# Shaping a nanobody against a HicA toxin

A glutamate on one strand of the target, a HicA family toxin from a bacterial type II toxin-antitoxin system, marks the site where this nanobody is modelled to sit. Nearby lie phenylalanines and a helix bearing arginine and lysines.

Target: MATLKIRDINKALLKKGFFSQESDHTFFYLFVNGQKTSIWTKYSHGEKEIGNPLIAQMASQTKLEKDQFMDLIRCPLSKEKYIDILKNNGHIK

Starting binder: EVQLVESGGGLVQAGGSLRLSCVASGIIDEDDQQAWYRQPPGNERDWVATIYGDKTFYADSVKGRFTVSRDNAKNTLYLQMNSLEPEDTATYYCWDLYDRIWGQGTLVTVSS

Co-folded model of the target and the binder:
């Protein structure tokens, strides 16, 4: 059973090019070269850790397999390689 | 536990300026994303400006008039508001992503 701490998610997503906005959820929007892409993810308020169901949701939203998302958060998947994955799969230009 | 306290709000004439401050009671990471939001009377809380490291972002309605900055030595987030308009009337809140906390808010009233 995998879990991720929200603080680690926040730090990793910001370092990988996401910017957060706060509303009914905490949203993250991916920017590339200063431009907002269609890639986003979110988590609900009040979470300190997330488990497999929400990890799977966030992975899908960021257009990654679960293991790739875990690598994005826990680093070895770099920002540059993430952007390459998105381009190769046709999710961004 | 980190707490945020906003100050600097008040009554100002249209065209005037105010500087808001948000002082944190605990240590804030240099990598933390911090932001200003505002809630106009009878409306929902709207995003105003965000700072993350040396990057800043602004809502279209405030670009060119508002400047967000941070003094890490003082643990203080600032919002410089110039060329104020009546539509800027709101309670202004600071937000800290890593600690997931809001300040108590400071009221800005811009009269015509």
């Amino acid at each position: 059973m995998a879990t991720l701490k929200i603080r680690d998610i926040n730090k990793a997503l910001l370092k990988k090019g996401f910017f957060s906005q706060e509303s009914d959820h905490t949203f993250f929007y991916l920017f590339v070269n200063g431009q907002k892409t269609s890639i986003w993810t979110k988590y609900s308020h009040g979470e300190k850790e997330i488990g497999n169901p929400l990890i799977a949701q966030m992975a899908s939203q960021t257009k990654l397999e679960k293991d790739q998302f875990m690598d994005l958060i826990r680093c070895p998947l770099s920002k540059e390689k993430y952007i390459d994955i998105l381009k190769n799969n046709g999710h961004i230009k | 536990e980190v707490q945020l306290v906003e100050s600097g709000g008040g009554l100002v004439q249209a065209g005037g300026s105010l500087r808001l401050s948000c002082v944190a009671s605990g240590i804030i990471d240099e990598d933390d994303q911090q932001a200003w939001y505002r809630q106009p009377p009878g409306n929902e809380r709207d995003w105003v400006a965000t700072i993350y490291g040396d990057k800043t972002f602004y809502a279209d309605s405030v670009k060119g008039r508002f400047t967000v900055s941070r003094d890490n030595a003082k643990n203080t987030l600032y919002l410089q508001m110039n060329s104020l308009e009546p539509e800027d009337t709101a309670t202004y809140y600071c937000w800290d992503l890593y600690d997931r906390i809001w300040g108590q808010g400071t009221l800005v009233t811009v009269s015509s």

Every structure and binding outcome here is a computational prediction, not a measurement. Numbering is sequential along each chain, not an antibody scheme. All swaps are in the binder, and each variant is built on and compared with the template, the best design so far.

## 1. W95Y/L97P/Y98N

In CDR3, W95 rests on the target's E22, L97 on its N10, L14, S20 and F28, and Y98 on its N10, K11 and L14. Consider W95Y/L97P/Y98N. Does it raise, lower or preserve predicted binding?

It lowers it. Y95 adds a hydrogen bond to target E22, but P97 keeps only L14 and N98 merely grazes the helix. Binder Q33 and W47 also lose target S20 and Q21, respectively. The smaller side chains probably cover too little surface.

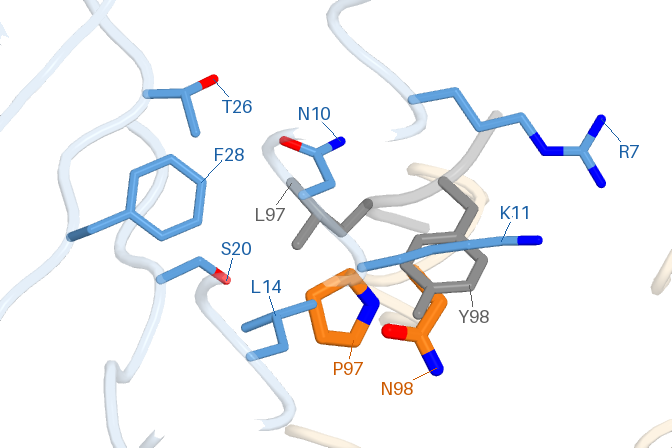
L97P/Y98N near target N10, K11, L14 and F28, with old side chains gray, new ones orange and target residues blue. Only one of the repeated predictions is pictured each time, with dashes for its possible hydrogen bonds; the text counts only contacts that most of the models share.

## 2. D29Q/W95R/L97I

D29 in CDR1 has no stable partner, while W95 meets target E22 and L97 reaches target F28 and its neighbors. Could D29Q/W95R/L97I give the binder a tighter hold?

No, the predicted hold is far looser, and no reliable pose emerges. Losing the broad tryptophan ring or reshaping residue 97 may spoil the fit, but the swaps cannot be judged separately.

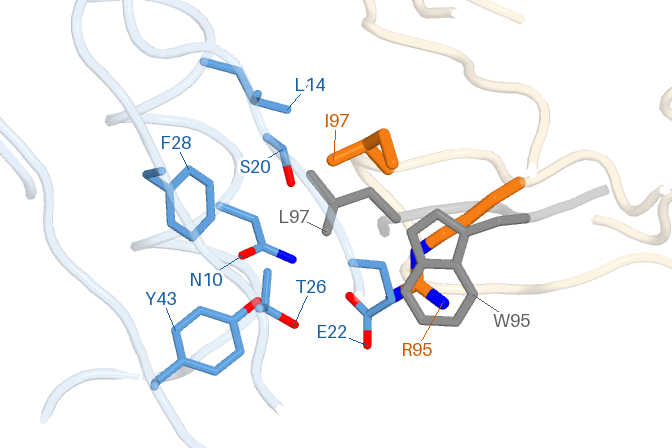
W95R/L97I with target L14, S20, E22 and F28.

## 3. L97M

L97 bridges the target's helix (N10, L14) and strands (S20, F28). Does L97M alone reduce affinity?

Yes, predicted affinity falls. Methionine touches the same residues, and binder Q33 even gains a hydrogen bond to target S20, so the contacts do not explain the loss. Leucine's shape may simply fit better.

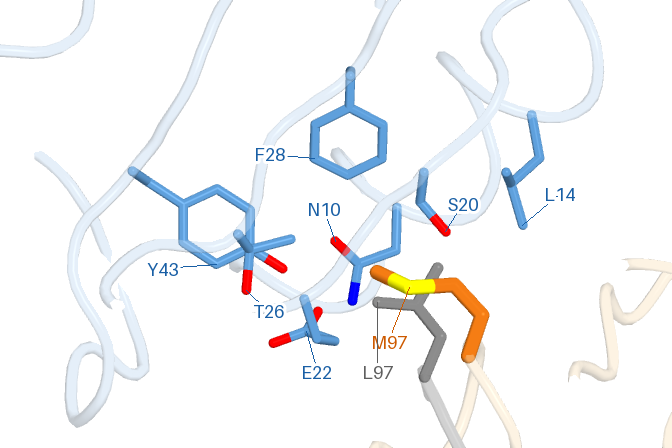
L97M among target N10, L14, S20 and F28.

## 4. F57A

F57 in CDR2 lies against the target's F19 and F31. Consider F57A. Does binding rise, fall or hold steady?

Predicted binding rises greatly, and this variant becomes the template. Alanine still touches both phenylalanines. The contacts offer no explanation, though the bulky ring may have crowded this patch.

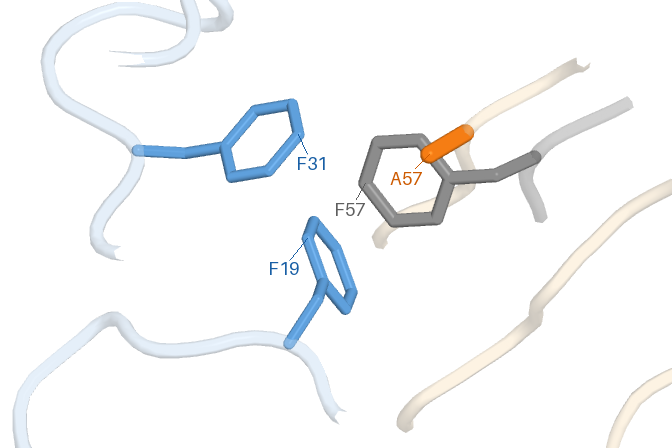
F57A beside target F19 and F31.

## 5. R100Y

R100 in CDR3 forms a salt bridge with target E22 and hydrogen bonds with T26 and Y43. Could R100Y tighten the hold?

No, the modelled hold is much looser. Tyrosine bonds to target T26 and leans on Y43, but loses the salt bridge and the Y43 hydrogen bond. A new bridge from binder D99 to target R7 does not compensate. A rigid ring seems poorly suited to this polar spot.

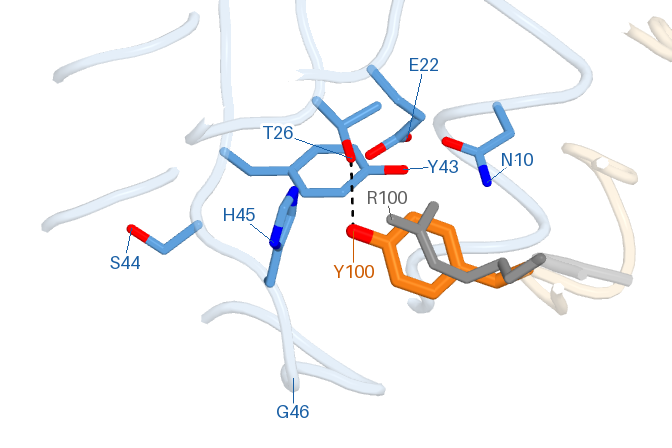
R100Y near target E22, T26 and Y43.

## 6. D29E/Q33E/Y98F

D29 lacks a steady contact, Q33 in CDR1 touches target L14 and bonds to the S20 backbone, and Y98 covers target N10, K11 and L14. Does D29E/Q33E/Y98F reduce affinity?

No, it raises predicted affinity, and all three swaps enter the template. E29 forms salt bridges with target R7 and K11, E33 adds a hydrogen bond to S20, and F98 keeps the tyrosine's contacts. Glutamate's extra reach toward the positive helix plausibly helps, although no swap is tested alone.

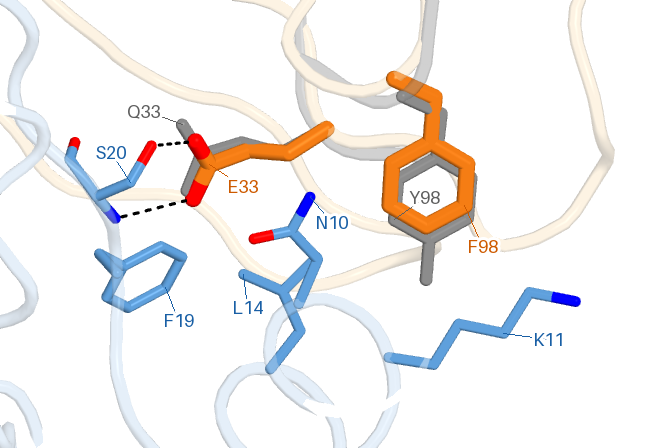
Q33E/Y98F with target N10, K11, L14 and S20.

## 7. L97Y/F98L/R100H

L97 now touches target N10, S20 and F28, F98 lies on the helix, and R100 engages target E22, T26 and Y43. Consider L97Y/F98L/R100H. Does it strengthen, weaken or preserve binding?

It sharply weakens predicted binding, leaving no dependable pose. Tyrosine may be too large at 97 and histidine too short at 100, but neither idea is isolated here.

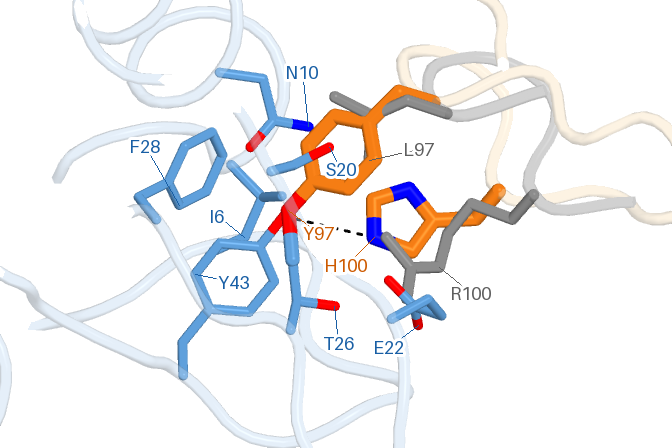
L97Y/R100H near target S20, E22, F28 and Y43.

## 8. E29H/D31E/F98L

E29 pairs with target R7 and K11, its CDR1 neighbor D31 also pairs with K11, and F98 spans target N10, K11 and L14. Could E29H/D31E/F98L grip more tightly?

No, the computed grip loosens. H29 finds no lasting partner and E31 only brushes target L14 and K15. L98 retains K11 and bonds to R7 through its backbone, but gives up N10 and L14. Lost charge pairing and thinner coverage of the helix probably both matter.

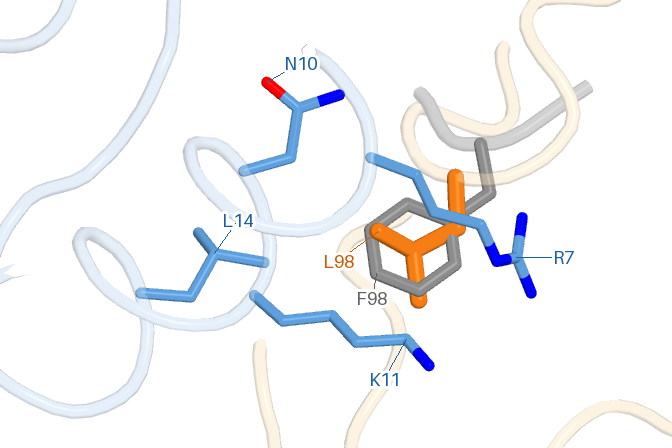
F98L against target R7, N10, K11 and L14.

## 9. Y52L/K55D/R100K

In CDR2, Y52 contacts target L14 and K15, and K55 contacts target F19. R100 bonds with target E22, T26 and Y43. Does Y52L/K55D/R100K reduce affinity?

No, predicted affinity is about the same, and the template stays. L52 touches target L14 and F19, and D55 keeps F19. K100 hydrogen-bonds to Y43 without bridging to E22. That bridge may be dispensable, unless the other swaps mask its loss.

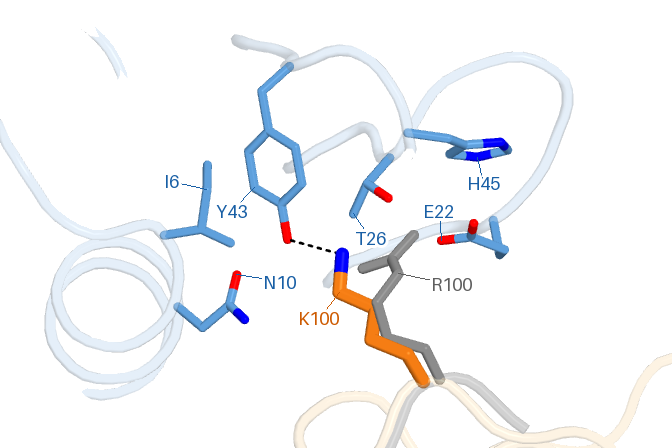
R100K with target E22, T26 and Y43.

## 10. D31E/K55I/R100V

D31 pairs with target K11, K55 lies on target F19, and R100 reaches target E22, T26 and Y43. Consider D31E/K55I/R100V. Does binding improve, worsen or stay level?

It worsens greatly in the prediction. I55 keeps target F19, but E31 loses the salt bridge and V100 makes no steady contact. Valine, short and nonpolar, cannot supply arginine's hydrogen bonds, which is a likely part of the loss.

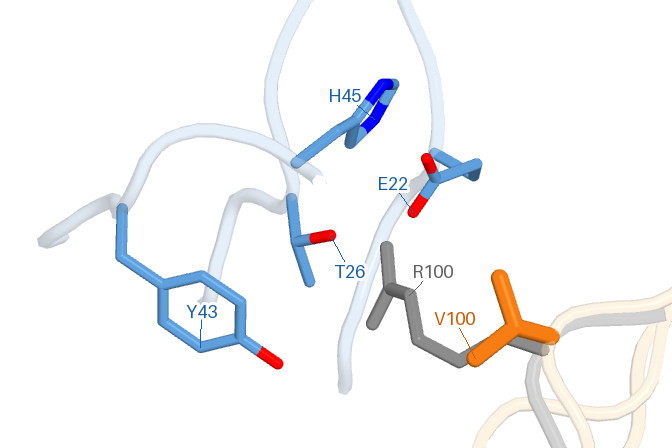
R100V near target E22, T26 and Y43.

## 11. E29Y/D31I/W95Y

E29 and D31 supply the salt bridges to the target's helix, and W95 sits against target E22. Could E29Y/D31I/W95Y secure a tighter hold?

No, the expected hold is far weaker, with no trustworthy pose. Removing both negative charges opposite target R7 and K11 is a plausible cause, though W95Y may contribute.

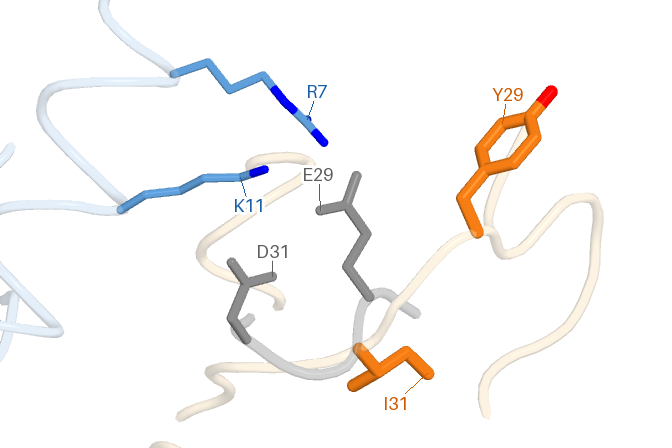
E29Y/D31I near target R7 and K11, with the variant laid onto the template's pose.

## 12. A57L/L97T/F98Y

A57 touches target F19 and F31, L97 touches target N10, S20 and F28, and F98 touches target N10, K11 and L14. Does A57L/L97T/F98Y reduce affinity?

Yes, predicted affinity drops steeply. L57 keeps both phenylalanines. T97 gains a hydrogen bond to target S20 but loses F28, while Y98 gains a backbone bond to R7 but loses N10. The polar threonine is a reasonable suspect, since even methionine falls short of leucine here.

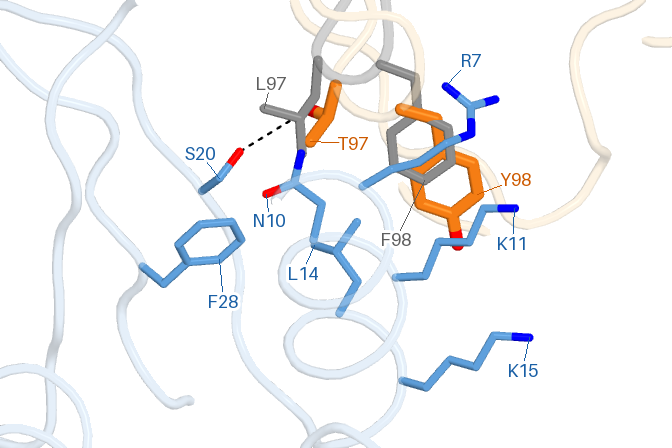
L97T/F98Y with target R7, N10, S20 and F28.

## 13. R100T

R100 extends to the target's E22, T26 and Y43. Consider R100T alone. Does it raise, lower or preserve binding?

It lowers predicted binding greatly, and the model cannot place the binder with confidence. Threonine can form hydrogen bonds, but is probably too short to reach these partners.

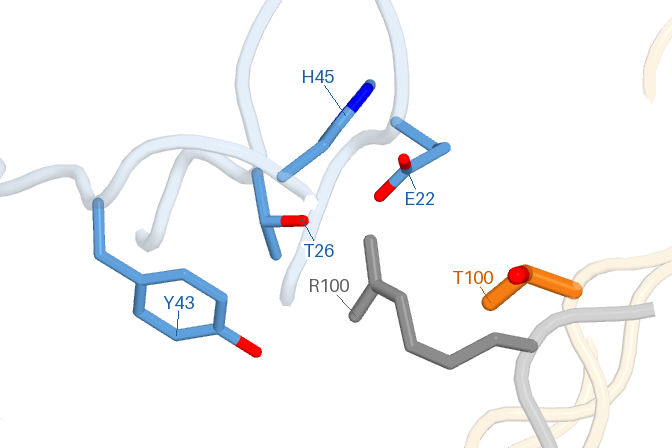
R100T near target E22, T26 and Y43, with the variant laid onto the template's pose.

## 14. G53L/A57L/D99N

G53 in CDR2 and D99 in CDR3 have no regular target partners, while A57 meets target F19 and F31. Could G53L/A57L/D99N tighten the hold?

Yes, the predicted hold is tighter, and this becomes the template. L53 and N99 still make no steady contact, and L57 keeps both phenylalanines. Binder Y52 trades target K15 for F19, and L97 regains target L14. Better hydrophobic packing may be the reason, but no single swap earns the credit. A57L evidently need not cause the loss seen in variant 12.

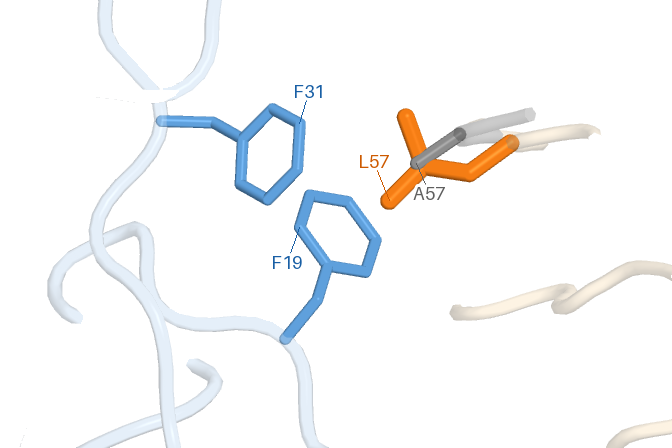
A57L beside target F19 and F31.

## 15. E29Y/D31E/L57H

E29 bridges to target R7 and K11, D31 now only skims K11 and L14, and L57 lies on target F19 and F31. Does E29Y/D31E/L57H reduce affinity?

Yes, computed affinity falls sharply, and the pose shifts. Y29 has no stable contact and E31 just grazes target L14. H57 keeps both phenylalanines, but binder Y52 and K55 leave F19, and R100 loses its bridge to target E22. Removing the charge at 29 or restoring a ring at 57 could each unsettle the binder.

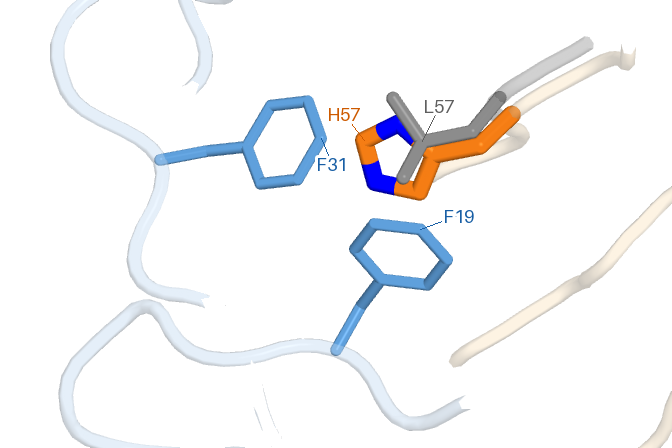
L57H beside target F19 and F31.

## 16. R100Q

R100 again pairs with target E22 and bonds to T26 and Y43. Consider R100Q. Does binding rise, fall or stay as it is?

Predicted binding stays about the same, and the template is kept. Glutamine retains only the hydrogen bond to target Y43, as lysine does. This suggests that reaching Y43 with a flexible polar side chain matters more than positive charge.

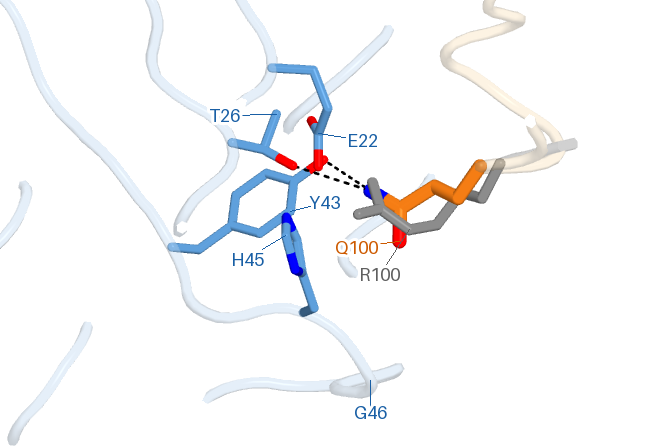
R100Q with target E22, T26 and Y43.

## What this target wants

The best design is variant 14, which carries D29E/Q33E/G53L/F57L/Y98F/D99N relative to the start. Its predicted binding is far better, and its interface is modelled with confidence.

Final binder: EVQLVESGGGLVQAGGSLRLSCVASGIIEEDDEQAWYRQPPGNERDWVATIYLDKTLYADSVKGRFTVSRDNAKNTLYLQMNSLEPEDTATYYCWDLFNRIWGQGTLVTVSS

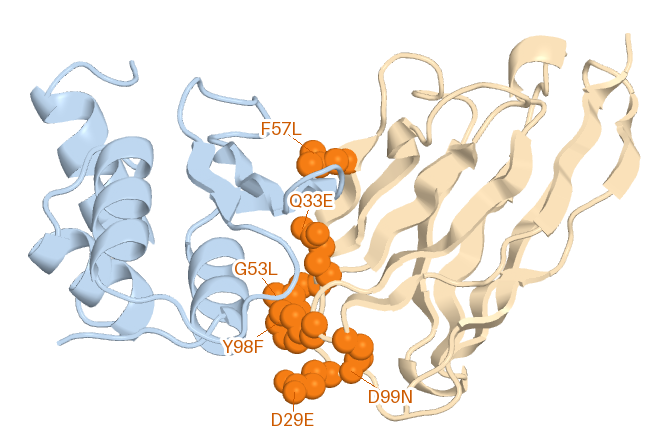
The final complex, with the target pale blue, the binder pale orange and side chains that differ from the start as orange spheres.

The predictions favor leucine at binder 97, between target N10, L14, S20 and F28, and an aromatic ring at 98 against the helix. At 100 they favor a long, flexible hydrogen-bond donor that reaches target Y43: arginine, glutamine or probably lysine. At 57 they favor alanine or leucine against target F19 and F31.

They also favor glutamate at binder 29, facing target R7 and K11, and glutamate at 33, bonding to target S20, although this evidence comes from combined swaps. Binder Y37, W95 and W102 surround target E22, W47 meets Q21, and Y52 and K55 cover F19. Of these, 52 and 55 appear to tolerate change.

The predictions argue against replacing L97, placing a short or ring-shaped side chain at 100, returning a ring to 57, or stripping negative charge from CDR1.